# Designing a minibinder for a probable bacterial acetyltransferase

Target, a probable bacterial acetyltransferase: MSEWQDIELRPLHPLDETALSGVIRAALVEFGADRPGFAWQDPELDAMSKTYAAPGWIYYVAVEGGNVVGGAGIGPLIGVEATCELQKMYLAPSARGKGVGWRLMGSLLEQARVLGYRCVYLETLSGMAAAQRLYWAWGFLKIEQPLGQTGHGGCDCWFLKELHGPGVSG

Starting binder: MTYQELDMASARLLAKTYTLAKANNDKEALDILGGIYKDVIEDDNIPYEQLEKDYKQLQEIHAYLEKRAAQ

All structures and binding outcomes here are computer predictions, and none has been measured.

## Where helices 1 and 2 meet the target

Is the binder mutation T19I predicted to be deleterious to binding?

Result: No, it is advantageous, and this mutant becomes the incumbent. In helix 1, T19 only grazes target W138 and S169, whereas isoleucine rests against W138. A larger, nonpolar side chain probably suits the indole ring better. Binder I41 also gains contact with target R133.

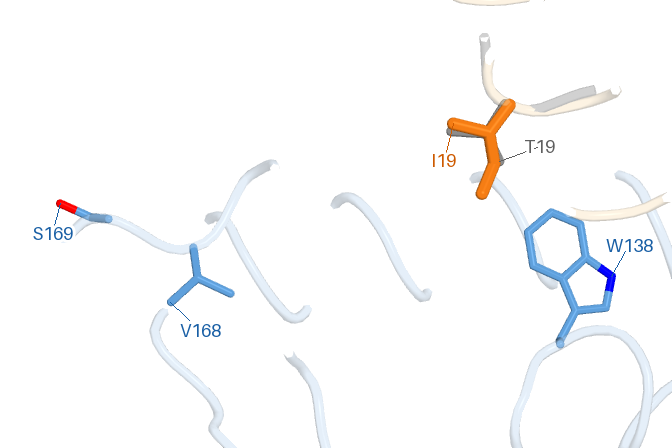
T19I near W138, V168 and S169, with the old side chain gray, the new one orange and target residues blue. In every panel, a dashed line is a polar contact in that particular model; the discussion ignores those that don't recur across predictions.

How does Y37F change predicted affinity?

Result: It falls, so Y37 stays. Both rings lie against target W4, G99 and W102 from helix 2. Only a hydroxyl is removed, and the contacts do not explain the drop.

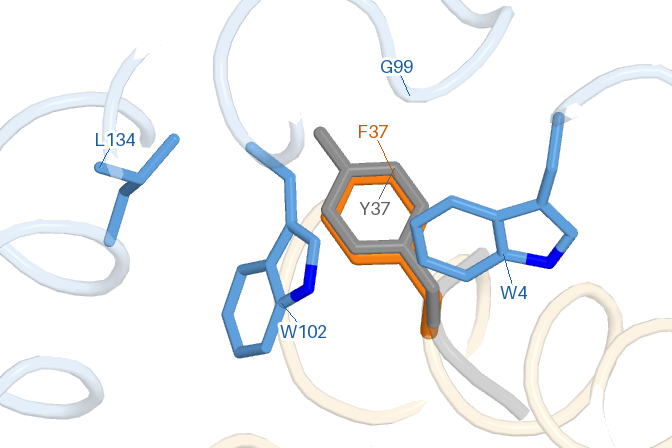
Y37F with target W4, G99, W102 and L134.

Is the G34F mutant predicted to bind at least as well as the incumbent?

Result: Yes, it surpasses the incumbent and replaces it. Glycine in helix 2 hardly reaches target S2 and W4. Phenylalanine spans target E3, W4 and K98, and binder D31 now touches target S2. The ring plausibly fills empty space, and replacing glycine may also steady the helix.

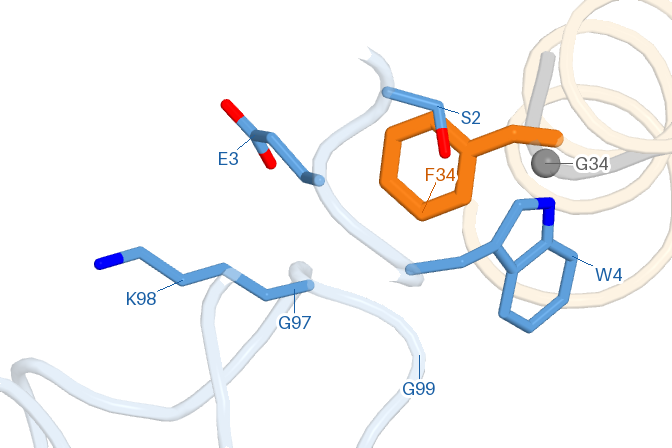
G34F with target S2, E3, W4 and K98.

## Around target W102 and W138

Does L14I weaken the binder's modelled hold on the target?

Result: Yes, the hold is reduced, and L14 is kept. Either side chain meets target W102, but isoleucine branches nearer the backbone and may fit helix 1 less comfortably. The binder's contacts with target R133 also shift: I41 loses its packing and D44 its salt bridge, while D7 gains a salt bridge.

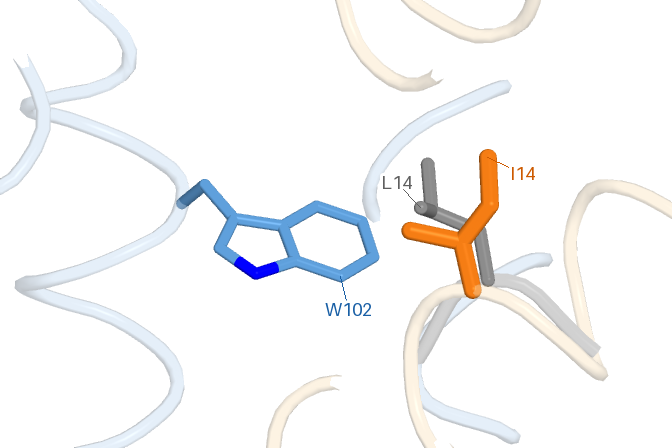
L14I beside target W102.

Is A15M deleterious to predicted binding?

Result: Yes, severely, and it is discarded. Methionine touches the same target residues as alanine: W102, A137 and W138. However, binder M8 loses a backbone hydrogen bond to target W136, and binder R12 slips off target A137 and G139. This suggests a tight space where extra bulk displaces helix 1.

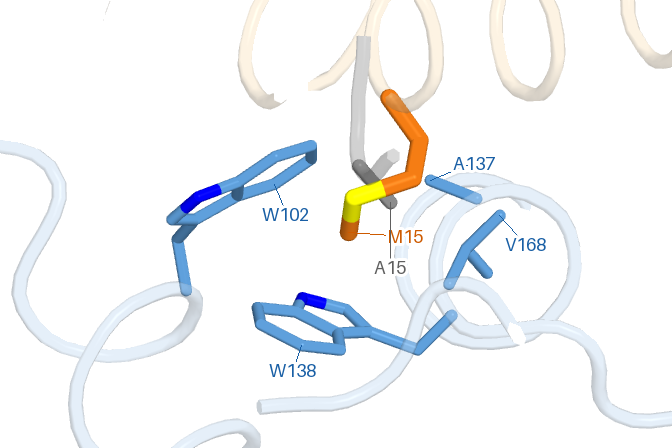
A15M among target W102, A137 and W138.

What happens to predicted affinity with L14A?

Result: It falls steeply, and the incumbent stands. Alanine still reaches target W102 but offers much less nonpolar surface. Binder A15 loses contact with that tryptophan, and binder M8 loses its hydrogen bond to target W136. Together with L14I, this implies that both the size and the shape of leucine matter.

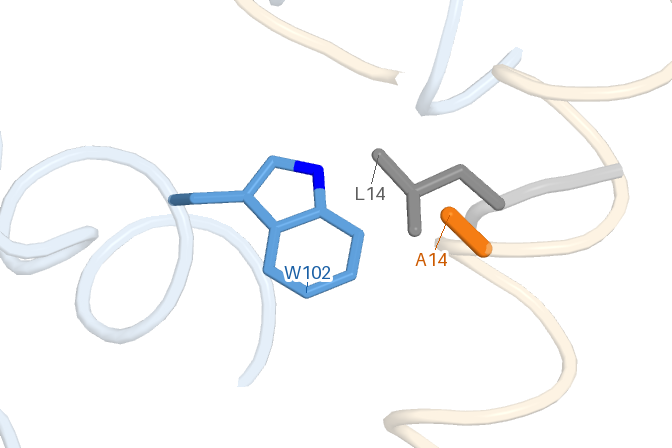
L14A beside target W102.

Does the Y37L mutant bind at least as well as the incumbent in the predictions?

Result: It roughly matches the incumbent, which stays. Leucine keeps tyrosine's contact with target W102 but gives up W4 and G99. Meanwhile, binder F34 reaches target G99, and binder D31 forms hydrogen bonds to target W4 and Q5, perhaps compensating. Neither a ring nor a hydroxyl seems essential here, and why phenylalanine fares worse remains unclear.

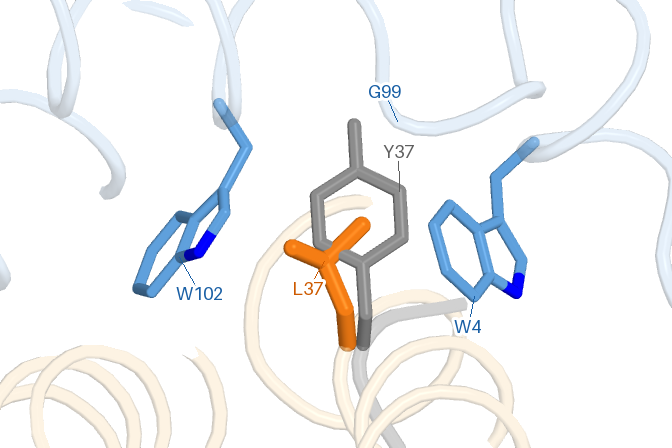
Y37L with target W4, G99 and W102.

Would I19Q loosen the predicted grip on the target?

Result: Yes, the grip weakens, so I19 remains. Glutamine still lies against target W138, but binder A15 loses target A137, and binder I41 loses target R133 and L134. Both polar residues tried here, threonine and glutamine, trail isoleucine, which suggests a preference for nonpolar contact.

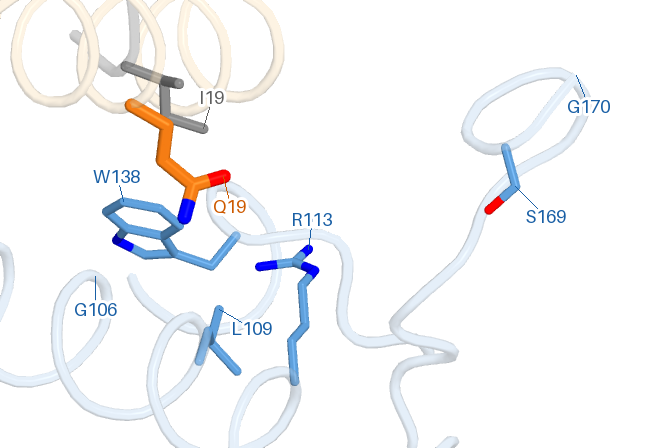
I19Q with target L109, R113, W138 and S169.

Is Y18M expected to harm binding?

Result: Yes, badly, and Y18 is retained. From helix 1, tyrosine touches three target tryptophans, W4, W102 and W138, while methionine misses W138. Binder L30 and D31 also lose hydrogen bonds to target W4 and S2, respectively. A flexible chain seems a poor substitute for a broad, rigid ring in this aromatic cluster.

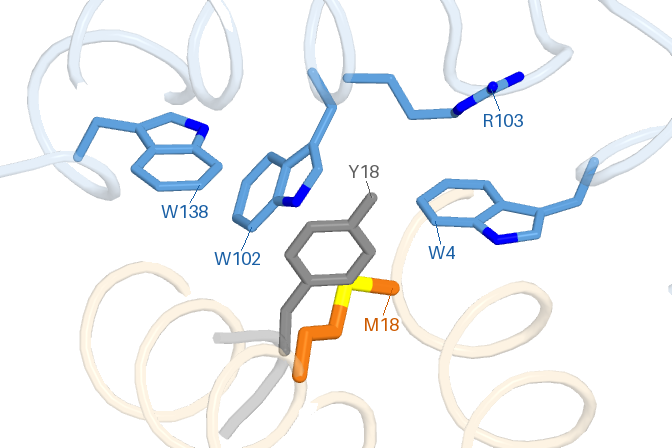
Y18M among target W4, W102, R103 and W138.

## Helix 3 and the length of helix 1

How does predicted affinity respond to I61L?

Result: It holds about steady, and the mutation is not adopted. Position 61 lies in helix 3, where neither side chain makes lasting contact with the target. Exchanging similar hydrophobic residues away from the interface would be expected to do little.

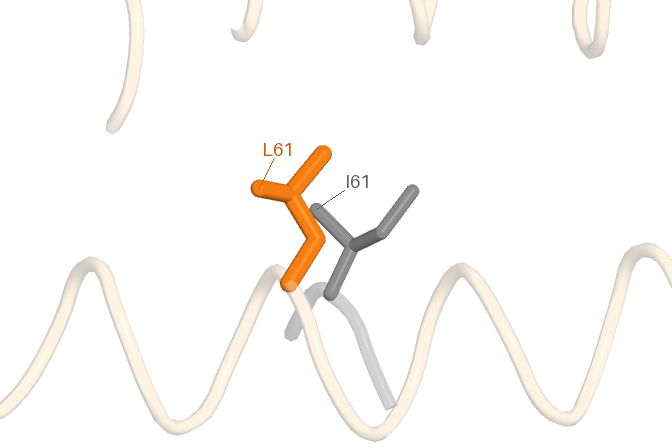
I61L, with no target residue near enough to draw.

Does the R12Q mutant reach the incumbent's level of predicted binding?

Result: No, it falls short, and R12 stays. Glutamine preserves arginine's hydrogen bond to the backbone of target W136 and its contact with A137, but no longer packs against W136 or G139. Binder M8 also loses its hydrogen bond to target W136. Arginine's long side chain probably contributes packing beyond the hydrogen bond alone.

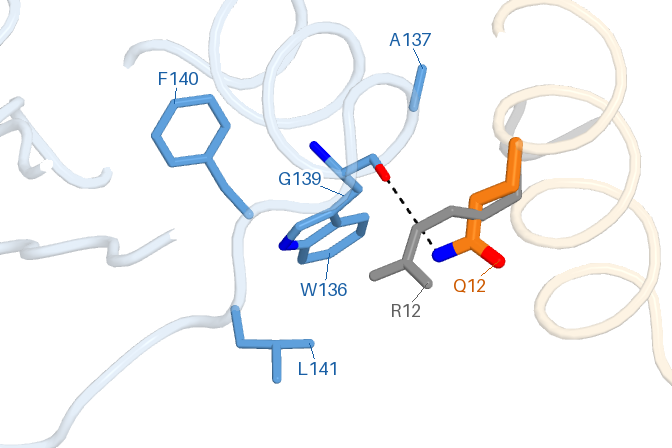
R12Q with target W136, A137 and G139.

Does K16H reduce how firmly the binder is predicted to hold the target?

Result: No, the hold is essentially unaffected, and the incumbent keeps K16. Lysine has no consistent partner on the target, while histidine touches V168 near the target's C-terminus. That peripheral contact apparently adds little.

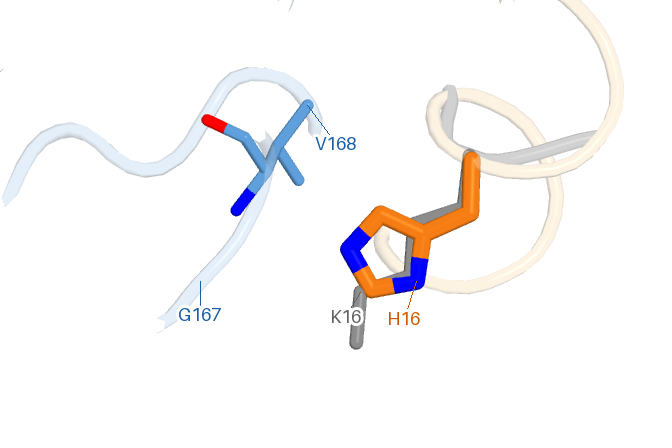
K16H near target G167 and V168.

Is Y18T detrimental to modelled binding?

Result: Yes, strongly, and it is dropped. Threonine touches target W102 and forms a hydrogen bond to it, but loses tyrosine's contacts with W4 and W138. Binder D31 also lets go of target S2. As with methionine, the likely cost is losing a ring that spans all three tryptophans, and the new hydrogen bond does not offset it.

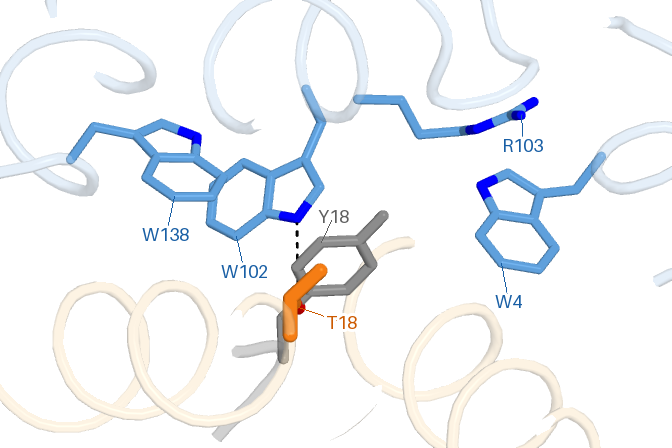
Y18T among target W4, W102, R103 and W138.

## Target R133 and the N-terminal segment

What does D44N do to predicted affinity?

Result: It falls sharply, and D44 is kept. From the loop after helix 2, aspartate forms a salt bridge with target R133. Asparagine is similar in size but uncharged, so the charge may be what anchors this loop. The mutant cannot be placed reliably on the target, however, leaving its contacts unknown and this explanation tentative.

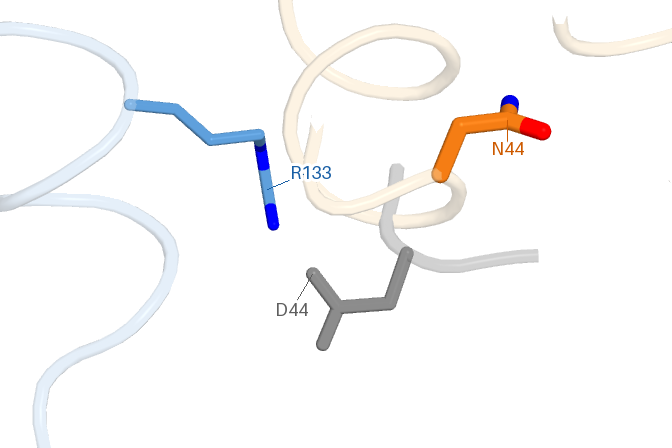
D44N near target R133, with the mutant laid onto the earlier design's pose.

Can the F34T mutant at least equal the incumbent in predicted binding?

Result: No, it binds less well in the model, so F34 remains. Threonine touches target S2 and W4 but lacks phenylalanine's contacts with E3 and K98. Binder L30 loses its backbone hydrogen bond to target W4, although binder K38 gains a salt bridge with target E3. With glycine also behind phenylalanine, this position appears to reward bulk.

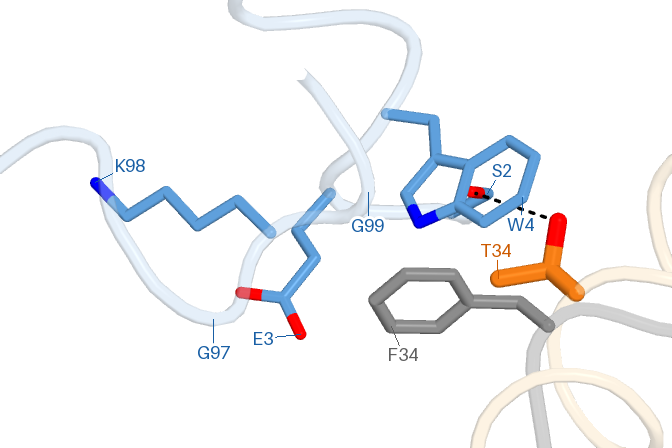
F34T with target S2, E3, W4 and K98.

Does D7R lessen the binder's predicted hold on the target?

Result: No, the hold becomes firmer, and this mutant is the new incumbent. D7, in helix 1, forms a salt bridge with target R133 in the starting design but scarcely touches it by this stage. Arginine packs against R133, bringing two positive charges close together. Arginines can stack, and binder D44 may temper the repulsion, but the contacts do not settle why the mutation helps.

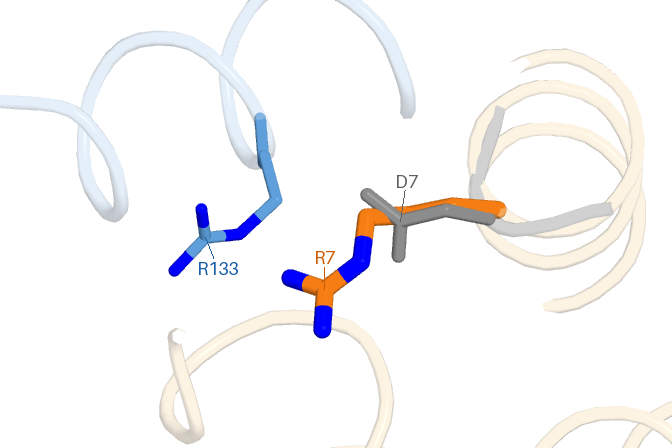
D7R beside target R133.

Is D43Y deleterious to binding in the model?

Result: No, it is neutral and is not carried forward. At this loop position, aspartate and tyrosine both merely brush target R133. Binder R12 regains contact with target G139, to no clear benefit. Unlike its neighbor D44, D43 seems not to need its charge.

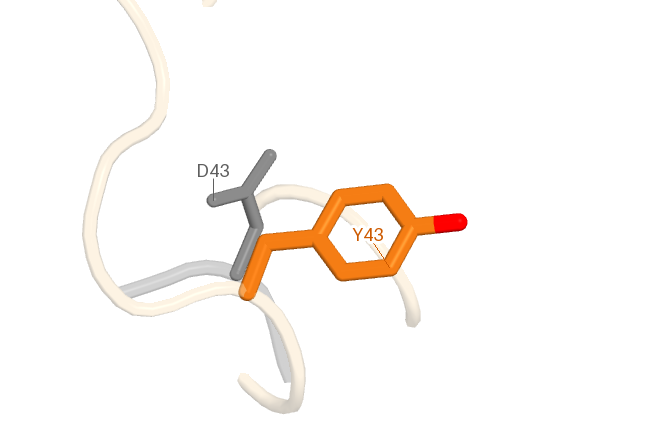
D43Y, with no target residue close enough to show.

## The whole interface

The best design combines T19I, G34F and D7R. It is predicted to bind far better than the starting binder, and its interface is modelled with confidence.

Final binder: MTYQELRMASARLLAKTYILAKANNDKEALDILFGIYKDVIEDDNIPYEQLEKDYKQLQEIHAYLEKRAAQ

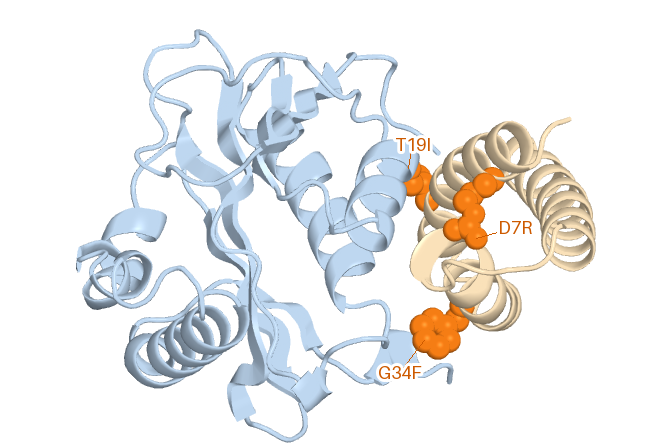
The final complex, with the target pale blue, the binder pale orange and the side chains that differ from the start as orange spheres.

The predictions favor close nonpolar packing on the target's tryptophans. In binder helix 1, that means a broad aromatic ring at 18 to span target W4, W102 and W138, leucine at 14 against W102, and a hydrophobic side chain such as isoleucine at 19 against W138. Position 15 does much better with alanine than with bulky methionine, while arginine at 12 supplies both packing and a hydrogen bond at target W136.

In helix 2, they favor a large side chain such as phenylalanine at 34, covering target E3, W4 and K98. Tyrosine and leucine serve about equally at 37, with phenylalanine behind them. Around target R133, the preferred pairing is negatively charged aspartate at binder position 44 and, despite the like charge, arginine at 7. The mutations tried at 16, 43 and 61 make little difference.

The changes to avoid, by these predictions, are removing the ring at 18, crowding 15, shrinking or reshaping leucine at 14, making 19 polar, shortening 12 or 34, and neutralizing 44.